A nanobody against a PIN domain nuclease

The starting design is a 121-residue nanobody set against a largely helical face of its target, the PIN domain nuclease of an Actinomycetes toxin-antitoxin system. Every structure and every verdict on binding here is computed rather than measured.

Target sequence: MPVLDASALLALTYREDGHDHVAAQLGDDAVVSAVNWSEMLQKISAHGGDADRIGDMLRAMGLRIEPLDAEDARRAARLYPHTREAVLSLGDRACLALAARLGRVAITADRAWKNVDGLALDDDVVRIDLIRG

Starting binder: QVQLQESGGGLVQPGGSLRLSCAASGFSISTYASYWVRQAPEKGLEWVSVINGKDGRTYYADSVKGRFTVSRDNAKNTLYLQMNSLKPEDAAQYYCAKLWYDDENILQFVRGQGTQVTVSS

In silico complex, binder last:
């Protein structure tokens, strides 16, 4: 059960480098945080694309959307001091908190996430899978 | 061009079995994941199963786990869905589907016309 961030889903949507890696993961009971879902839809719309169509398609293919609840929000906040050099957004940290809680790998196109691979978060461990590079 | 054609649907009694086939042309069935989805009247598309293109791993919706098996034959470029222990709630139009990219390199969901599965006592 991989956890995808917005950059991975955008790479899939627009056939960027690593898109085939994401496509393989999408068929593997994939999950996305609602924060990253919102970010993806916003960027598709900003590109002039049909965000509703792409979102409906991804959900029909089994992509599940997880809310950011208060506990994961707290965990995302606790990640901030460890991401100071990389400067990970709230959306990035929401993805990482979700992945750590589920015991699953976080899948991203953003190489800056490599700096937190293996980081302990409460009783869980952050795991990163880069789709390219 | 890229085409998917489903077959093997029909009428079956509860507890019965059917095997659906999906013939692909214009591309390799092993490129990216291949999906079975279904649509019952007055419902949206429901994801049923997937076979991963690279390593062939399979995944199923909870409602069909243990009863349905997805497989493929790369030499025949064909995807299969073996459906056992069919229930009335499995009645639907079944589609095979693939991820594909249009001329603008934007992701599309390619599917056939579907095949009807009817389950009635």
């Amino acid at each position: 059960m991989p956890v995808l961030d917005a950059s991975a889903l955008l790479a899939l949507t627009y056939r960027e480098d690593g898109h085939d890696h994401v496509a393989a993961q999408l068929g593997d009971d994939a999950v996305v945080s609602a924060v990253n879902w919102s970010e993806m839809l916003q960027k598709i719309s900003a590109h002039g694309g049909d965000a509703d169509r792409i979102g409906d398609m991804l959900r029909a293919m089994g992509l599940r959307i997880e809310p950011l609840d208060a506990e994961d929000a707290r965990r995302a906040a606790r990640l901030y001091p460890h991401t100071r050099e990389a400067v990970l957004s709230l959306g990035d940290r929401a993805c990482l908190a979700l992945a750590a809680r589920l015991g699953r790998v976080a899948i991203t196109a953003d190489r800056a996430w490599k700096n937190v691979d293996g980081l302990a978060l409460d009783d869980d461990v952050v795991r990163i899978d880069l789709i390219r590079g | 061009q890229v085409q998917l054609q489903e077959s093997g649907g029909g009428l079956v009694q509860p507890g019965g079995s059917l095997r659906l086939s999906c013939a692909a042309s214009g591309f390799s069935i092993s490129t990216y994941a291949s999906y079975w989805v279904r649509q019952a009247p007055e419902k949206g598309l429901e994801w049923v199963s997937v076979i991963n293109g690279k390593d062939g791993r399979t995944y199923y919706a909870d409602s069909v786990k243990g009863r349905f098996t997805v497989s493929r034959d790369n030499a025949k470029n064909t995807l299969y869905l073996q459906m056992n222990s069919l229930k009335p709630e499995d009645a639907a139009q079944y589609y095979c589907a693939k991820l594909w990219y249009d001329d603008e390199n934007i992701l599309q969901f390619v599917r056939g016309q579907g095949t009807q599965v009817t389950v009635s006592s």

Numbering runs sequentially along each chain, not by an antibody scheme. In the binder's CDR3 loop, Y101 reaches target L12, R15 and H19, while N105, I106 and Q108 meet target R15, Y14 and R53, respectively. Binder L107 lies against target L12, T13 and M57. Binder Y35, W47, L99 and F109 gather around target M61. In CDR2, V50 rests on target G27, while R57 forms a salt bridge and Y59 a hydrogen bond with target D28. Each round alters the incumbent, the best design so far.

1. The replacements Y32M and Y101R together are predicted to weaken the interaction greatly. Binder Y32 only grazes the target, whereas Y101 hydrogen-bonds to target H19 and the L12 backbone. Arginine would bring a positive charge near target R15, but the variant has no reliable pose, and neither replacement can be blamed alone.

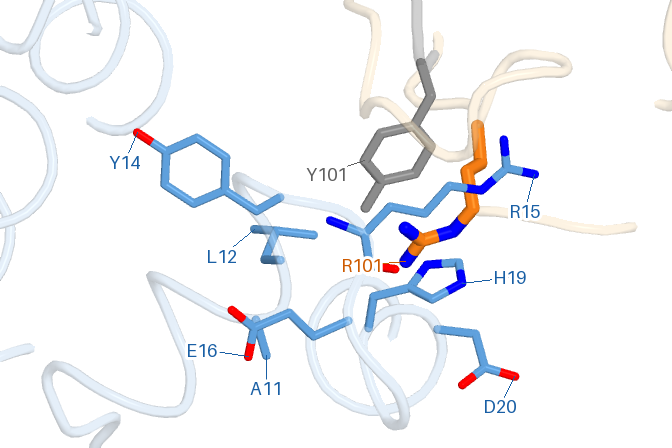
Y101R overlaid on the earlier pose, with the old side chain gray, the new one orange, and target residues including L12, R15 and H19 blue. These views use one predicted model apiece and draw its polar contacts as dashes; the text goes by what most predictions agree on, which may be fewer bonds.

2. The L107N form is expected to grip the target far less tightly. Leucine lies against target L12, T13 and M57, and its backbone hydrogen-bonds to that of T13. The variant cannot be placed with confidence, but a polar amide probably suits this greasy patch poorly.

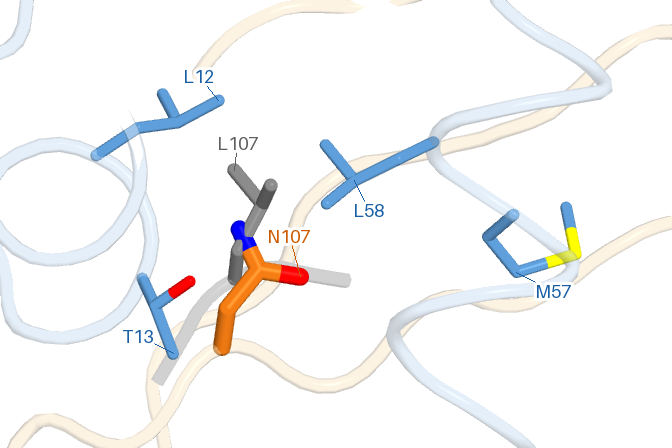
L107N beside target L12, T13, M57 and L58.

3. Pairing N105W with L107E gives what is predicted to be a much worse binder. Tryptophan displaces an amide that hydrogen-bonds to target R15, and glutamate brings charge to the leucine's nonpolar site. Either could be costly, and no dependable pose emerges to distinguish them.

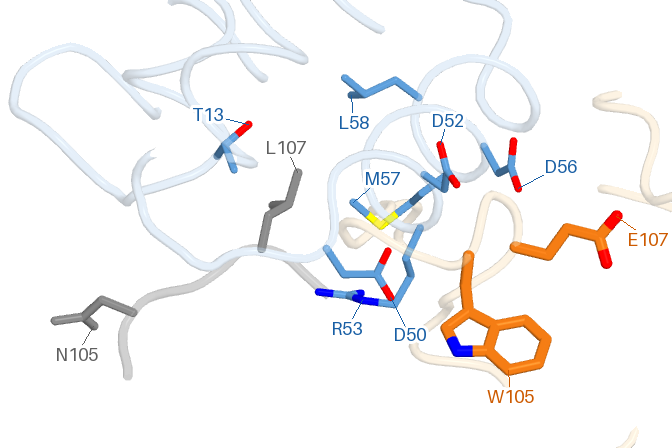
N105W and L107E overlaid on the earlier pose, near target T13, R53, M57 and L58.

4. For the Y32N variant, predicted affinity rises, making it the incumbent. The CDR1 tyrosine only brushes target H19, D20 and A23, and asparagine makes no steady contact. Elsewhere, binder L45 now meets target A60. Removing a marginal ring may let the binder settle differently, though the contacts do not establish this.

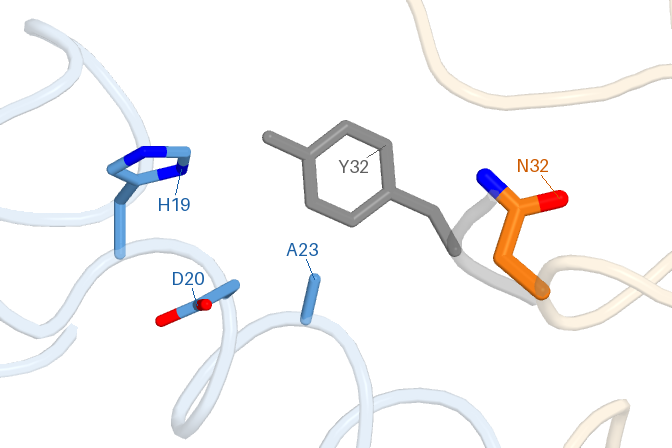
Y32N with target H19, D20 and A23.

5. With Y35F and V50I, the binder likely ranks below the incumbent. The new side chains still touch target M61 and G27, respectively, but binder L45 leaves target A60. The cost could come from the missing hydroxyl, the extra bulk at position 50, or both.

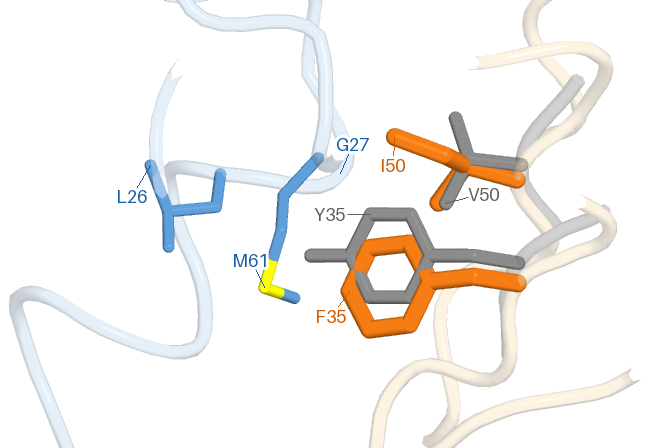
Y35F and V50I with target L26, G27 and M61.

6. Y101Q sharply weakens the modelled interaction. Tyrosine lays its ring against target L12, R15 and H19 while hydrogen-bonding to the L12 backbone. Glutamine yields no trustworthy pose; although it can form hydrogen bonds, it presumably lacks the necessary reach and flat surface.

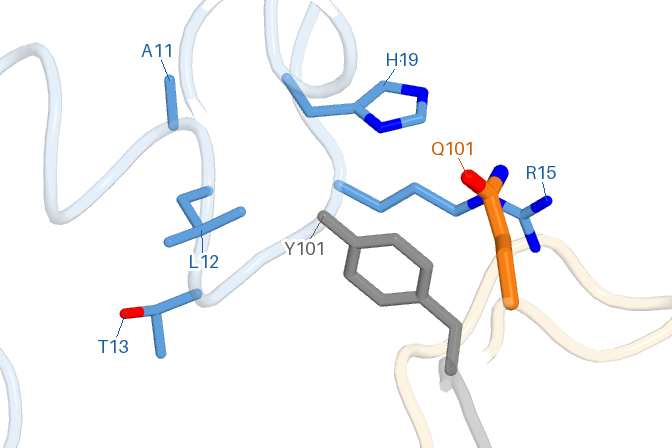
Y101Q overlaid on the earlier pose, near target L12, R15 and H19.

7. The I106A form is predicted to hold the target much less tightly. Isoleucine leans on target Y14, whereas alanine keeps no lasting contact. Neighbouring binder L107 also loses its backbone hydrogen bond to target T13, suggesting that the larger side chain helps position this stretch of CDR3.

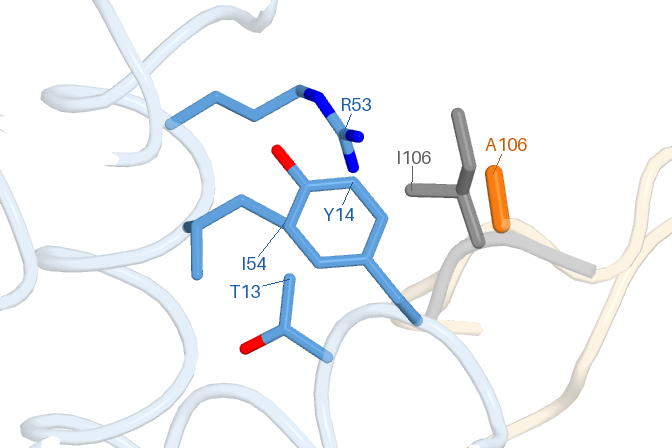
I106A with target T13, Y14, R53 and I54.

8. L107F is computed to make a worse binder. Phenylalanine retains the backbone bond to target T13 and the contact with M57, and reaches I54, L58 and M61. It gives up target L12, which binder L99 now touches. A wider spread of contacts need not mean a better fit, and leucine's branched shape may simply suit the site better.

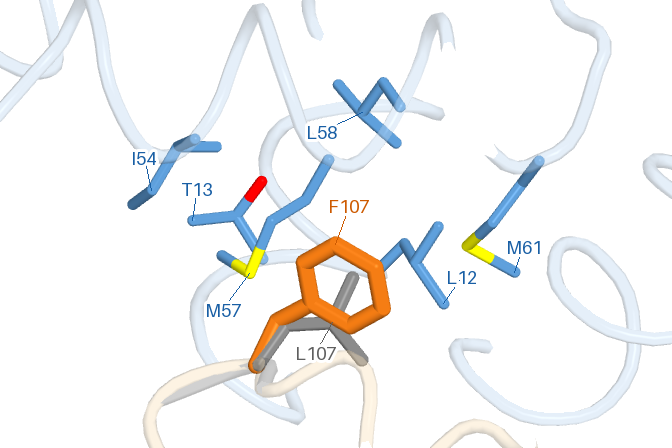
L107F among target L12, T13, I54, M57, L58 and M61.

9. For the F109N variant, expected affinity falls. Phenylalanine spans target M57 and M61, while asparagine reaches only M57. Binder L45 also leaves target A60, and binder Y101 no longer nestles against target L12. A small amide is probably a poor cover for these nonpolar methionines.

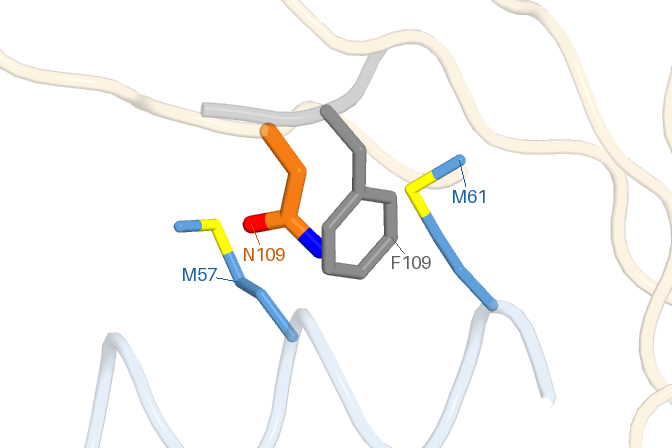
F109N beside target M57 and M61.

10. With F109Y, the binder likely ranks far below the incumbent. The ring keeps target M57 but trades M61 for A60, and binder W47 loses M61 too. Accommodating the added hydroxyl may shift the ring and disturb the hydrophobic cluster.

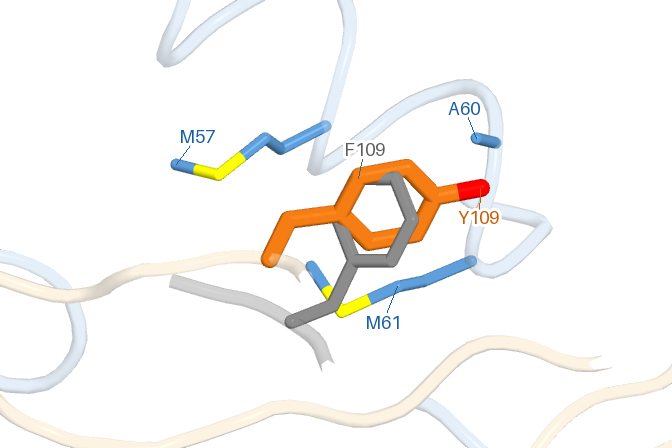
F109Y beside target M57, A60 and M61.

11. The predicted effect of Y101L is a much weaker interaction. Leucine's side chain cannot reproduce tyrosine's hydrogen bond to the target L12 backbone, and the variant's placement is uncertain. Together with the glutamine result, this suggests that the site favors a ring and a polar tip in combination.

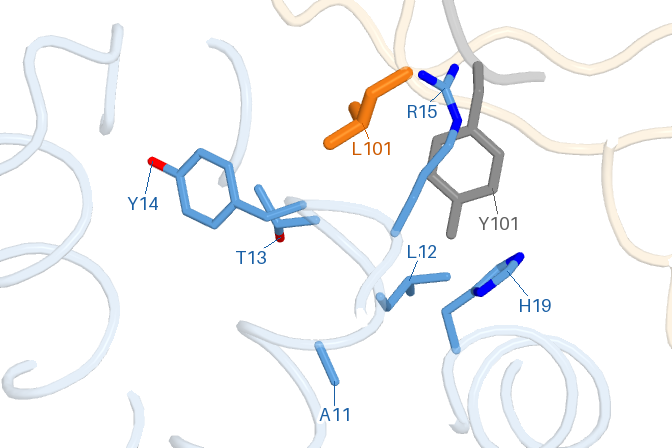
Y101L with target residues including L12, R15 and H19.

12. The Q108N form is expected to grip far more tightly, and it becomes the incumbent. Glutamine hydrogen-bonds to target R53, whereas the shorter asparagine only skims R53 and M57. Binder L99 gains target A23, while binder L45 and Y101 lose nonpolar contact with target A60 and L12, respectively. These changes do not explain so large a gain.

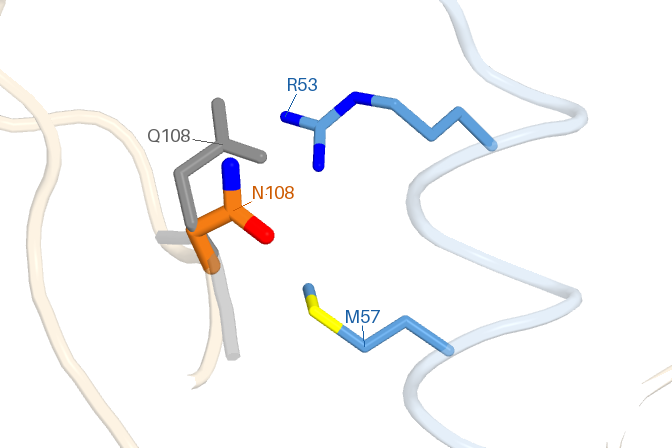
Q108N beside target R53 and M57.

13. Combining V50A with N108D makes a much worse binder in the prediction. Alanine rests against target G27, which valine only grazes in the incumbent, and aspartate turns a glancing contact with target R53 into a salt bridge. Both look favorable, so the contacts leave the loss unexplained.

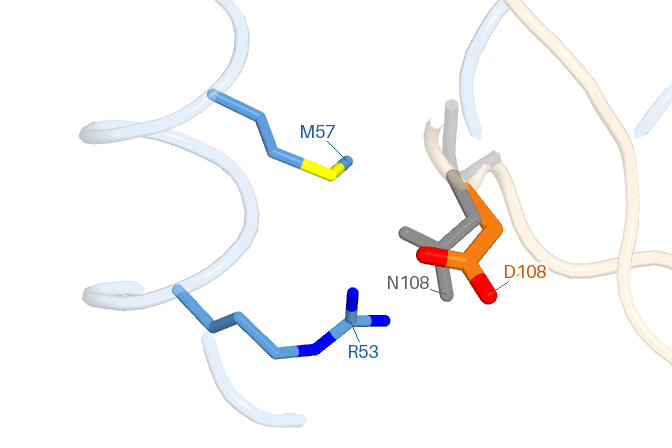
N108D beside target R53 and M57.

14. For V50A alone, predicted affinity falls steeply. Alanine lightly touches target A24 and G27, and its surroundings rearrange. Binder Y59 loses its hydrogen bond to target D28 and its contact with D29, while binder W47 trades target A60 for G27. New hydrogen bonds from binder Y35 and N108 evidently do not compensate. Valine may act as a spacer, and since its removal could account for the previous round, the effect of N108D remains unknown.

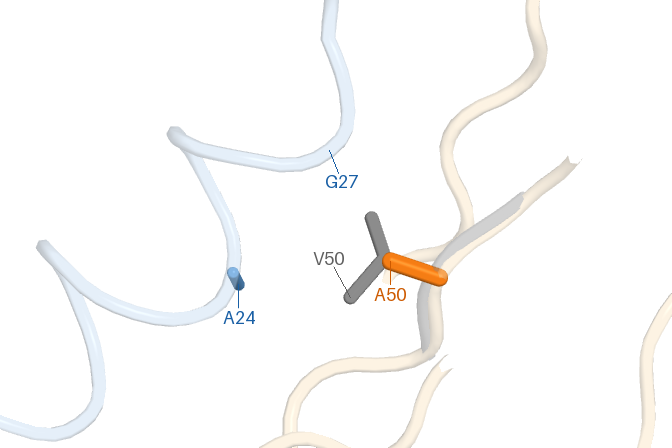
V50A near target A24 and G27, with the old binder overlaid on the new pose.

15. With D55S and W100I, the binder likely ranks above the incumbent, and both are carried forward. Neither position touches the target steadily before or after. Binder Y101 again lies against target L12 and binder N108 hydrogen-bonds to target R53, while binder L99 leaves target A23. The benefit may be indirect, through loop shape or charge, and cannot be assigned to either replacement.

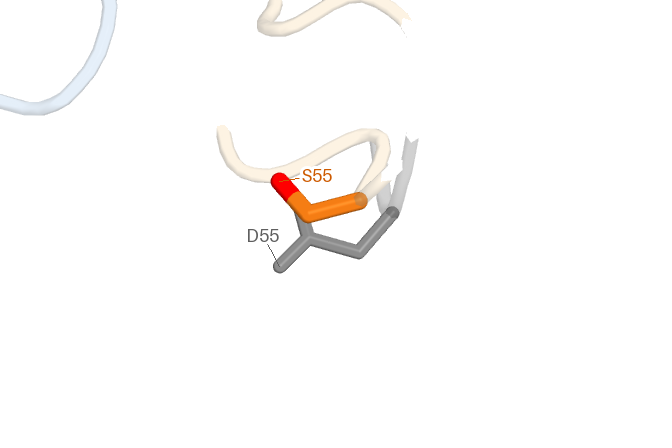
D55S, with no target residue close enough to be drawn.

16. L107S greatly weakens the computed interaction. Serine keeps a backbone hydrogen bond to target R53 but loses leucine's contacts with L12, T13 and M57, including the backbone pairing with T13. Added contacts from binder Y59 and F109 do not make up the difference. Serine is probably too small and polar to seat the loop.

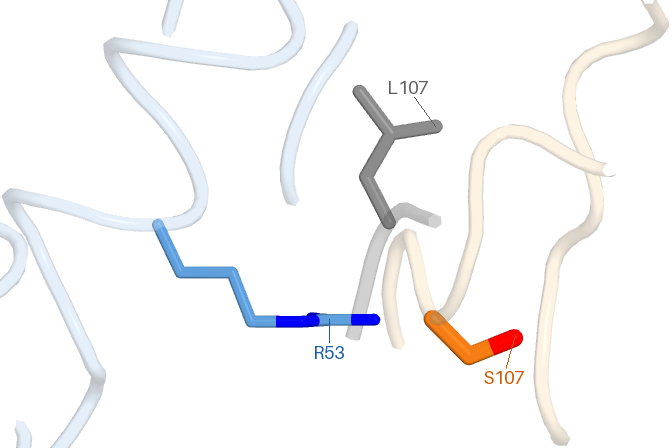
L107S near target R53, with the old binder overlaid on the new pose.

The best design of the series comes from round 15 and carries Y32N, D55S, W100I and Q108N. It has a confidently modelled interface and is predicted to bind far better than the start.

Final binder: QVQLQESGGGLVQPGGSLRLSCAASGFSISTNASYWVRQAPEKGLEWVSVINGKSGRTYYADSVKGRFTVSRDNAKNTLYLQMNSLKPEDAAQYYCAKLIYDDENILNFVRGQGTQVTVSS

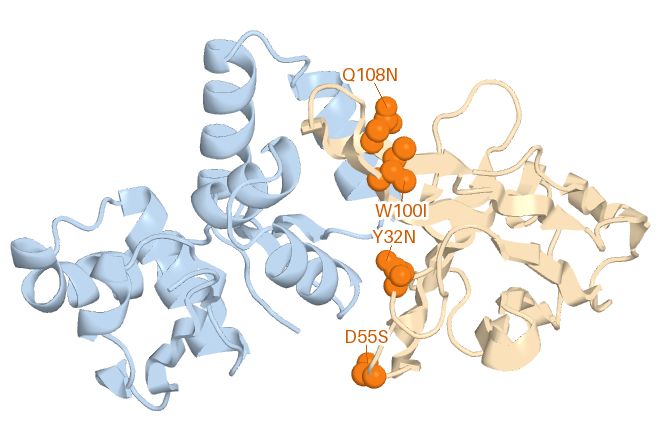
The whole final complex, with the target pale blue, the binder pale orange, and side chains that differ from the start as orange spheres.

The predictions favor a binder whose CDR3 fits the target's nonpolar surface closely: tyrosine at 101 for target L12, R15 and H19, isoleucine at 106 for target Y14, leucine at 107 for target L12, T13 and M57, and phenylalanine at 109 near target M57. They also favor valine at 50, alongside binder R57 and Y59, which engage target D28 but are never varied. Asparagine is preferred to the larger original residues at 32 and 108, and S55 with I100 is favored as a pair.

The predictions argue against polar side chains at 107 or 109, a phenyl ring at 107, loss of the tyrosine at 101, and trimming 50 or 106 to alanine. Against this target, the modelled gains come from keeping the central contacts and using smaller side chains around them.